# A nanobody against a DsrE family protein, one side chain at a time

Let's begin with an arginine. It sits on a helix of our target, a DsrE family protein, offering both a positive charge and a long hydrocarbon stem, beside a patch of strand residues.

Here is the target: MKIGILMSTGPEHQNGHTVFALTEAFLATSHEVHLFLMDDGIFHIVKKNKIGIVAKLEKLLSKQMCVSICTQSAEKRGISESETLSGVQWLSQHTLARIVADSDRFLSFGT

And here is the starting nanobody: QVQLQESGGGLVQAGGSLRLSCAVSGSGIIVLYAGWYRQAPGKQREFVASILNNGWILYRDSVKGRFTISRDNAKNTVYLQMNSLKPEDTAVYYCNADIRYESEPGKRYDYWGQGTQVTVSS

The predicted pose of the binder on its target:
Amino acid sequence: MKIGILMSTGPEHQNGHTVFALTEAFLATSHEVHLFLMDDGIFHIVKKNKIGIVAKLEKLLSKQMCVSICTQSAEKRGISESETLSGVQWLSQHTLARIVADSDRFLSFGT
Amino acid sequence: QVQLQESGGGLVQAGGSLRLSCAVSGSGIIVLYAGWYRQAPGKQREFVASILNNGWILYRDSVKGRFTISRDNAKNTVYLQMNSLKPEDTAVYYCNADIRYESEPGKRYDYWGQGTQVTVSS
Repeated sequence: MKIGILMSTGPEHQNGHTVFALTEAFLATSHEVHLFLMDDGIFHIVKKNKIGIVAKLEKLLSKQMCVSICTQSAEKRGISESETLSGVQWLSQHTLARIVADSDRFLSFGT
Repeated sequence: QVQLQESGGGLVQAGGSLRLSCAVSGSGIIVLYAGWYRQAPGKQREFVASILNNGWILYRDSVKGRFTISRDNAKNTVYLQMNSLKPEDTAVYYCNADIRYESEPGKRYDYWGQGTQVTVSS
């Protein structure tokens, strides 16, 4: 089953811990996970955030796990591709909306 | 300047196969996302399959195991191999792409093709 997860909150919010725990559980049960980051959620993949959250995200990148971000959210926050983890997919908000709509299940984590 | 050209549609008997192609023309582009959508007369456009540039693929449940999406990055072309076709697959098939220009790394652009007719007769 392909599960979409949207997170719009940054690294210091409790949602980060919940999302990583759910992602690990879904992958362990042979689901595929697509994590979508928008708004402050994009800060989860900024390289210079070398706290455990960044390291955990890198460990989850695999063929069963895809991470995408809203390019507009990063542009508004002055974050360039060179400042983020490699392997993350930078997509338009229209494409994110389509992928979210076309996931088998969808979970959203905001403020 | 970017154009999406679908091809490979046509008339086929039930149980047959077709291969759709979507050629994305333009210089200095990277195709980040490509998808196939379809619209039957009197119905809303619906998702069929999509592929990201990293190989992440989604399928509509009704086409899983029958349709295969793939891409050729050297040709900037996206394919939809449609096997075991059924009359309910009859529709106009549209290619969609989300692209990046190499000269504008912070910008993303959404394009649609004109569509190609697929007709599956019983």

Every structure and outcome we discuss is computed, and none is measured. Numbering runs sequentially along each chain, without an antibody scheme. Substitutions are always in the binder, and each candidate is built on, and compared with, the best design so far, which I call the incumbent.

## The strand patch and the helix

We start with N54H and P105H. Asn54, in the binder's CDR2 loop, rests against target Gln89, while Pro105, in CDR3, grazes target Glu81. From the prediction, it seems that this variant binds far less strongly than the incumbent. No reliable bound arrangement emerges, so contacts cannot tell us which substitution is responsible.

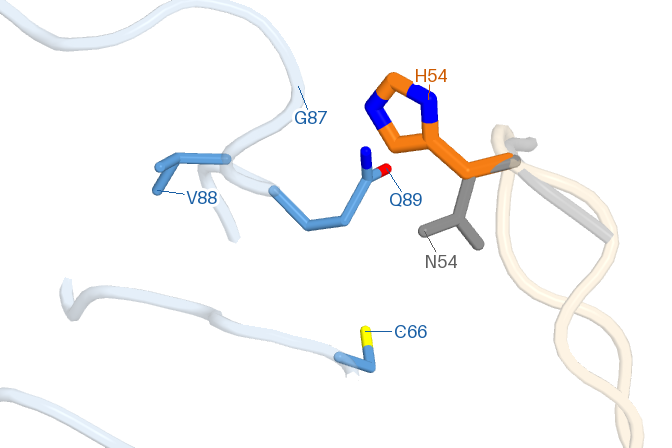
N54H is laid onto the earlier pose near target Cys66 and Gln89, with the old side chain gray, the new one orange and target residues blue. These views use one predicted model apiece and draw its polar contacts as dashes; the text follows the consensus of the predictions, so the two can differ.

Now take Y33E and D98E. Tyr33 in CDR1 lies against the target helix at Thr95 and Ile99, and Asp98 in CDR3 hydrogen-bonds to target Ser92 and Thr95. As modelled, this mutant should bind far more avidly, and it becomes the incumbent. Both glutamates form salt bridges with our arginine, target Arg98. Glu33 also hydrogen-bonds to target Thr95, and Glu98 to target Ser92. Pairing with that positive charge probably explains the gain, though we cannot divide the credit.

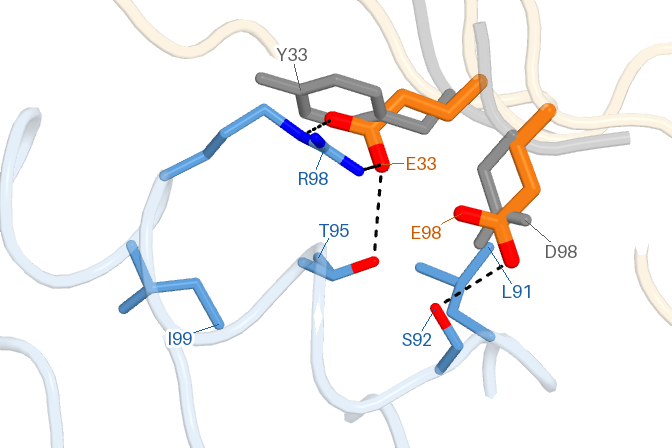
Y33E and D98E are shown with target Ser92, Thr95, Arg98 and Ile99.

Next is L58F. Leu58 in CDR2 nestles against target Arg98, Ile99 and Asp102. Judged against the incumbent, the variant's predicted hold is far looser. The ring additionally reaches target His34 and Thr95, but binder Phe47 leaves target Ala101, and binder Glu98 loses its bond to target Ser92. A bulky, rigid ring may disturb the surrounding fit.

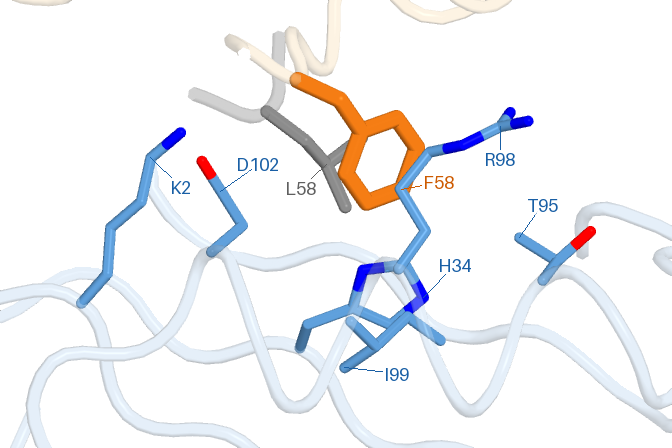
L58F is shown among target His34, Thr95, Arg98, Ile99 and Asp102.

Consider N53S with R108F. Asn53 in CDR2 brushes target Gln89, and Arg108 in CDR3 hydrogen-bonds to target Thr71 and the backbone of target Trp90. Following these substitutions, the modelled complex is less stable. Ser53 gains hydrogen bonding to Gln89, while Phe108 still touches Thr71 but cannot replace arginine's bonds. That loss may contribute, as may thinner contact along the helix, but neither substitution is tested alone.

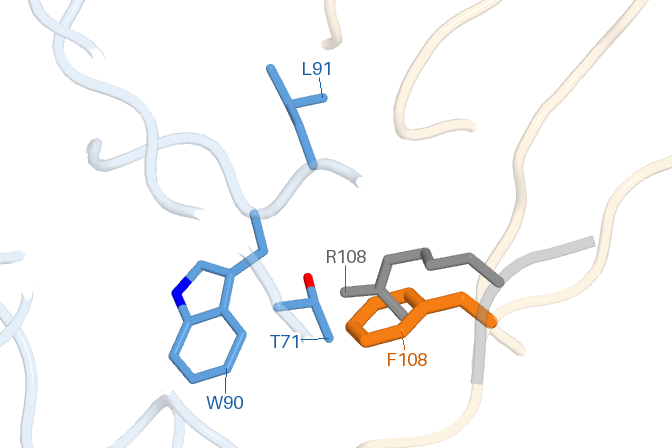
R108F appears beside target Thr71, Trp90 and Leu91.

What about L58R? It puts a charge where leucine meets target Arg98, Ile99 and Asp102. With L58R in place, predicted binding falls sharply. There is no dependable structure to inspect, but a positive charge plausibly sits badly beside Arg98 and the nonpolar Ile99, even with an aspartate nearby.

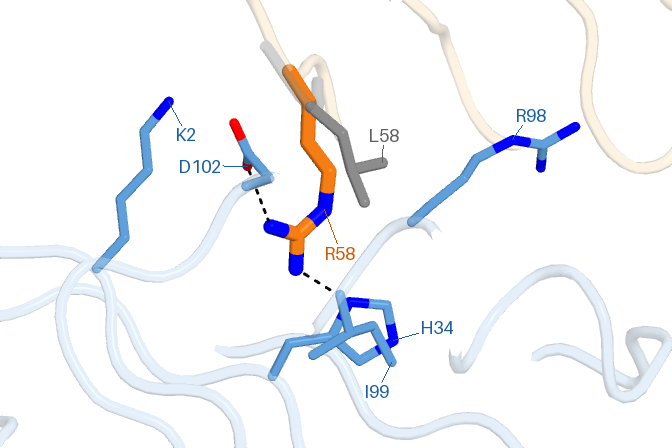
L58R is shown with target Lys2, Arg98, Ile99 and Asp102.

The next candidate combines L58R, at that same helix contact, with D110E in CDR3, where Asp110 only skims target His94. In computed binding against the incumbent, the advantage goes to the incumbent by a wide margin. The binder's placement is again uncertain, and the longer acid evidently does not rescue the arginine.

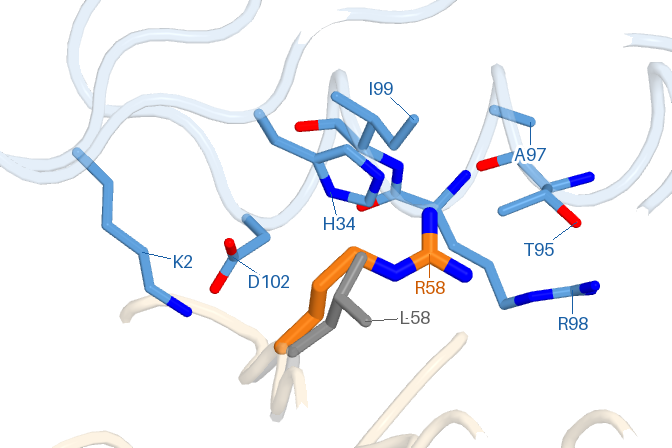
L58R is laid onto the earlier pose near target His34, Arg98, Ile99 and Asp102.

## Around target Trp90 and His34

L32I rearranges the branching of a CDR1 leucine that lightly touches target Trp90 and Leu91. In the model, it seems that the variant binds less strongly than the incumbent. Ile32 makes the same faint contacts, but binder Glu33, Phe47 and Leu58 each lose some contact with the helix. Branching nearer the backbone may nudge the loop, though the local contacts offer no explanation.

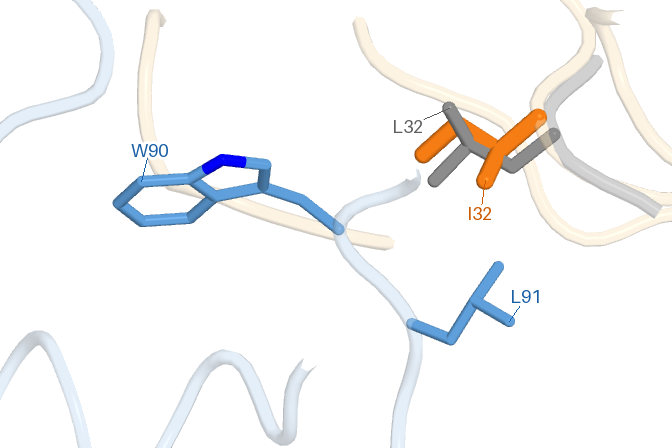
L32I is shown next to target Trp90 and Leu91.

Now we pair W56Q with G106R. Trp56 in CDR2 spreads across target Glu32, Val33, His34, Gln64, Met65 and Cys66, and hydrogen-bonds to His34. Gly106 in CDR3 just reaches target Thr71 and Glu75. The mutant should, by prediction, bind far less avidly, and it yields no convincing complex. I suspect glutamine cannot replace tryptophan's broad surface, although losing a flexible glycine could also matter.

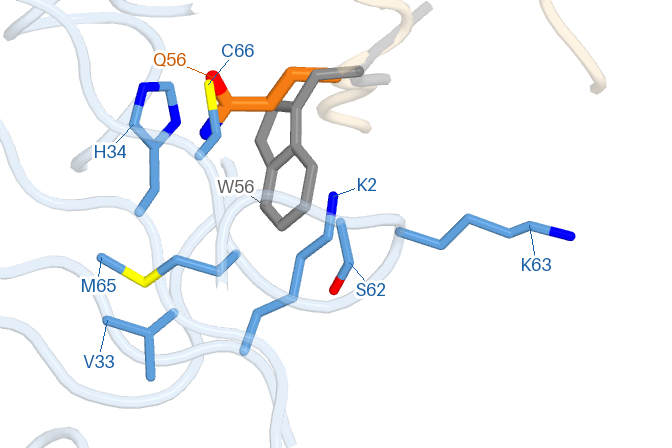
W56Q is laid onto the earlier pose by target Val33, His34, Met65 and Cys66.

Next come L58M and R108Y, replacing the leucine against target Arg98, Ile99 and Asp102, and the arginine bonded to target Thr71 and Trp90. Judged against the incumbent, this variant's predicted hold is firmer, so we carry both forward. Met58 keeps leucine's partners and adds target His34. Tyr108 leans on target Ser92, and binder Arg100 regains a salt bridge with target Glu81. Flexible methionine may fit where phenylalanine was awkward, but the gain belongs to the pair.

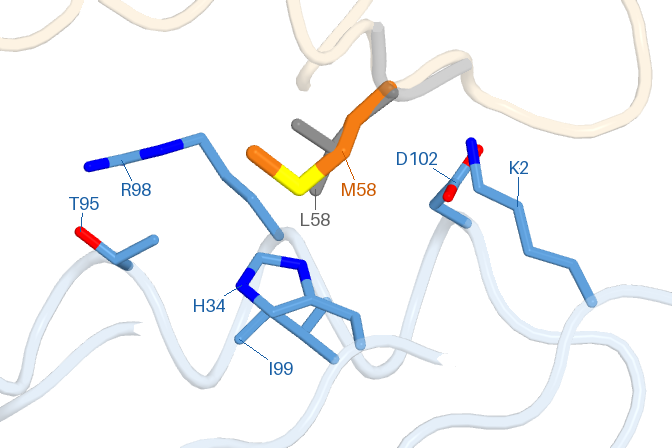
L58M is shown among target His34, Arg98, Ile99 and Asp102.

## From target Gln89 to Ser92

N54Y replaces the CDR2 asparagine that lies against target Gln89 and bonds to it through the binder's backbone. Following N54Y, the complex is predicted to be far less stable. The model finds no settled arrangement, so the cause is unclear. Both candidates with a ring here fare badly, which suggests that the space or the loop's shape suits asparagine.

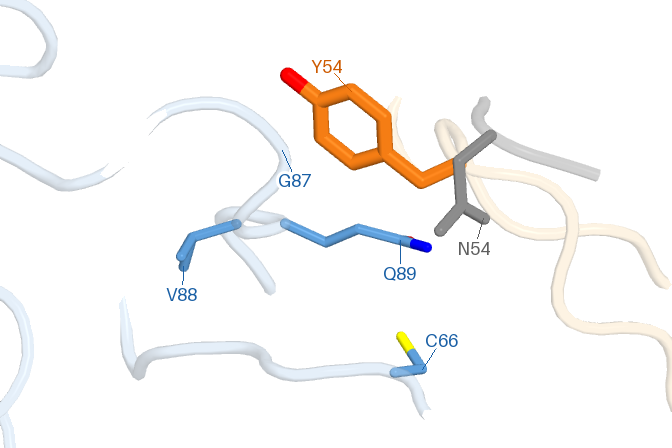
N54Y appears with target Cys66, Gly87, Val88 and Gln89.

Now for E98Y. Binder Glu98 currently hydrogen-bonds to target Ser92 and forms a salt bridge with target Arg98. With E98Y in place, predicted binding rises, and we have a new incumbent. Tyr98 hydrogen-bonds to target Thr71 and lays its ring against Thr71, Leu91 and Ser92. Binder Tyr37 returns to target Arg98, and binder Tyr108 trades its Ser92 contact for a bond to target Glu81. Since binder Glu33 still pairs with the arginine, the second acid may be worth less than a well-seated ring.

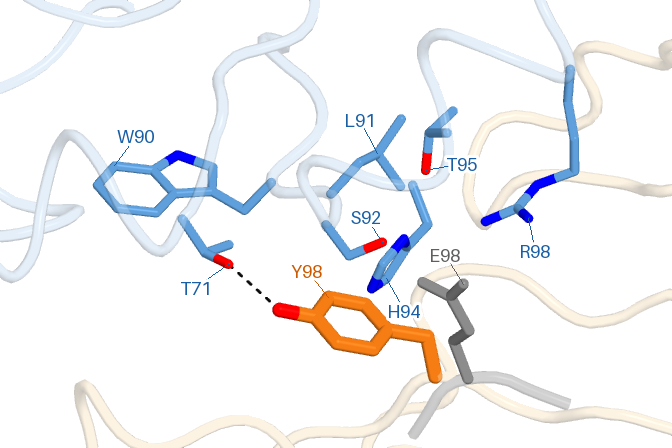
E98Y is shown with target Thr71, Leu91, Ser92 and Arg98.

Take L52N with Y59S, both in CDR2. Leu52 sits against target Gln89 and Leu91, and the backbone of Tyr59 bonds to target Asp102. Set against the variant, the incumbent has a large advantage in predicted binding. The binder shifts: Asn52 hydrogen-bonds to Gln89 and the target's Trp90 backbone, but binder Asn54 loses Gln89, and Ser59 has no lasting contact. The new polar bonds apparently fail to compensate for the altered fit, and either substitution could be responsible.

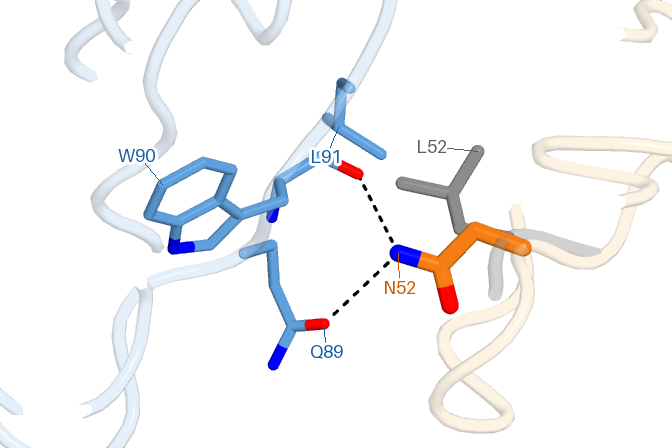
L52N is shown by target Gln89, Trp90 and Leu91, with the old binder laid onto the new pose.

Here Y59S comes with Y98H, changing the tyrosine whose backbone meets target Asp102 and the one covering target Thr71, Leu91 and Ser92. It seems from the computation that this variant binds less strongly. Ser59 keeps the backbone bond, whereas His98 retains only Leu91, and binder Glu33 loses its bond to target Thr95. Histidine's shorter reach is a likely reason, although Y59S may contribute.

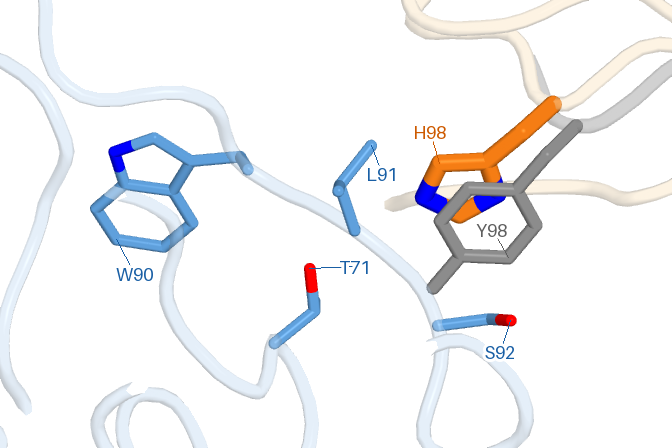
Y98H appears beside target Thr71, Trp90, Leu91 and Ser92.

## Where CDR2 meets the strands and helix

Consider L32V and L52F. Binder Leu32 grazes target Trp90 and Leu91, while binder Leu52 presses on target Gln89 and Leu91. This mutant is expected to bind far less avidly than the incumbent. Val32 remains peripheral, and Phe52 extends to target His34 and Cys66. Meanwhile, binder Asn54 and Glu33 lose their hydrogen bonds to target Gln89 and Thr95, respectively. The ring may be crowding the interface, though we cannot clear L32V.

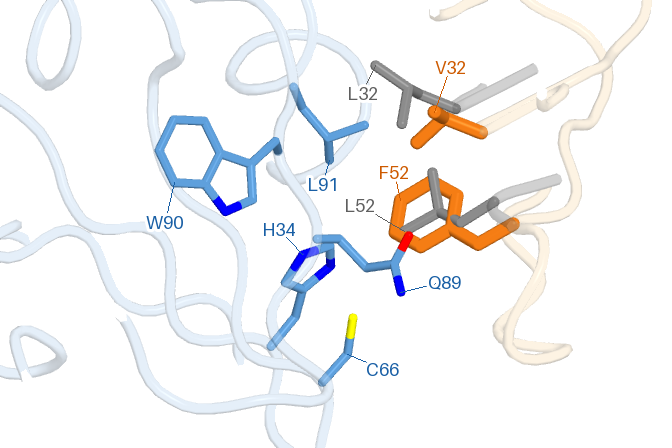
L52F and L32V are shown with target His34, Cys66, Gln89, Trp90 and Leu91.

L52V and N53V change that same leucine against target Gln89 and Leu91, along with the asparagine that brushes Gln89. Judged against the incumbent, the predicted hold is about the same, so the incumbent stays. Val52 keeps both partners, and Val53 remains at the margin. A smaller aliphatic side chain appears adequate at position 52, at least in this pairing.

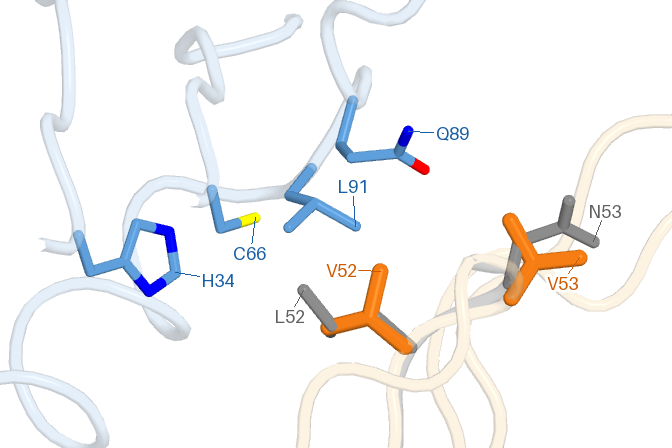
L52V and N53V appear near target His34, Cys66, Gln89 and Leu91.

M58N replaces the methionine spanning target His34, Arg98, Ile99 and Asp102. Following M58N, the computed complex is less stable. Asn58 still meets Arg98 and Asp102 but loses His34 and Ile99. It is probably too short and polar to bridge strand and helix.

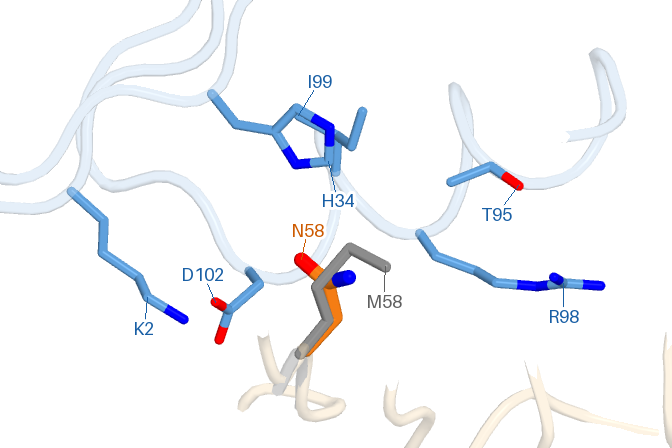
M58N is shown among target His34, Arg98, Ile99 and Asp102.

Now take L52N alone, putting an amide where leucine meets target Gln89 and Leu91. With L52N in place, predicted binding falls steeply, and no trustworthy complex is left to examine. So this substitution is damaging even without Y59S. As the two side chains are similar in shape, the likely problem is the loss of nonpolar surface.

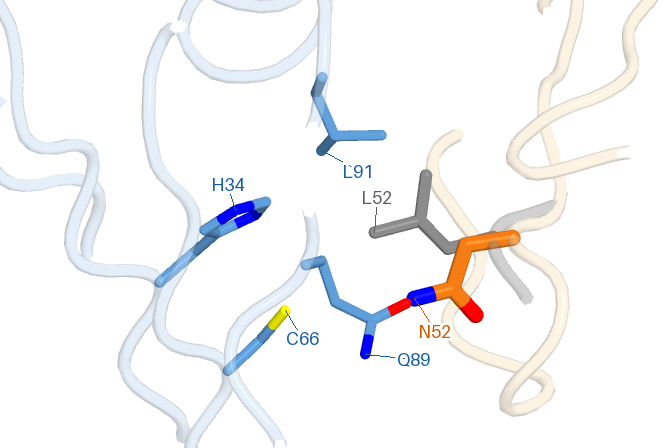
L52N is laid onto the earlier pose beside target His34, Cys66, Gln89 and Leu91.

## The interface as a whole

The best design is the one reached with E98Y. Relative to the start it carries Y33E, L58M, D98Y and R108Y, and it is predicted to bind far better, with a confidently modelled interface.

Here is its sequence: QVQLQESGGGLVQAGGSLRLSCAVSGSGIIVLEAGWYRQAPGKQREFVASILNNGWIMYRDSVKGRFTISRDNAKNTVYLQMNSLKPEDTAVYYCNAYIRYESEPGKYYDYWGQGTQVTVSS

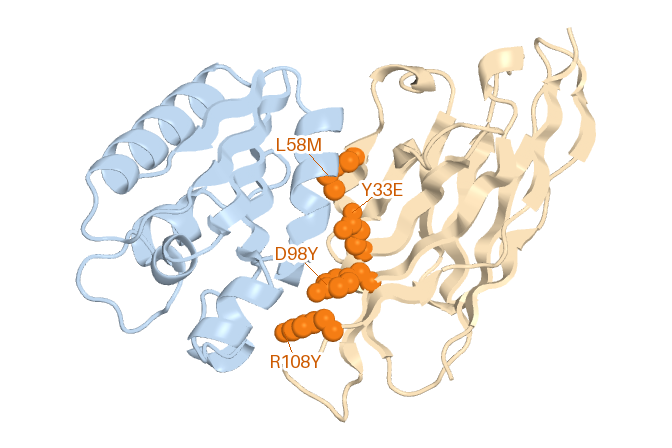
The whole final complex shows the target in pale blue and the binder in pale orange, with side chains that differ from the start as orange spheres.

So what does this target want? At the helix, the predictions favor an acid at binder position 33 to meet target Arg98 and Thr95, with the binder's framework aromatics Tyr37 and Phe47 against that arginine. At position 58 they favor a flexible, nonpolar chain such as methionine or leucine.

On the strands, they favor a modest aliphatic residue at binder position 52, asparagine at 54 beside target Gln89, and the broad tryptophan at 56, although that was only replaced in a paired change. In CDR3, they favor tyrosine at 98 to reach target Thr71, Leu91 and Ser92. Binder Arg100 and Tyr108 both engage target Glu81, though their separate contributions are untested.

The predictions argue against phenylalanine, arginine or asparagine at binder position 58, against asparagine and probably a ring at 52, and against rings at 54. Even the peripheral binder Leu32 is best left alone. Above all, they favor side chains that add contact while leaving their neighbors seated.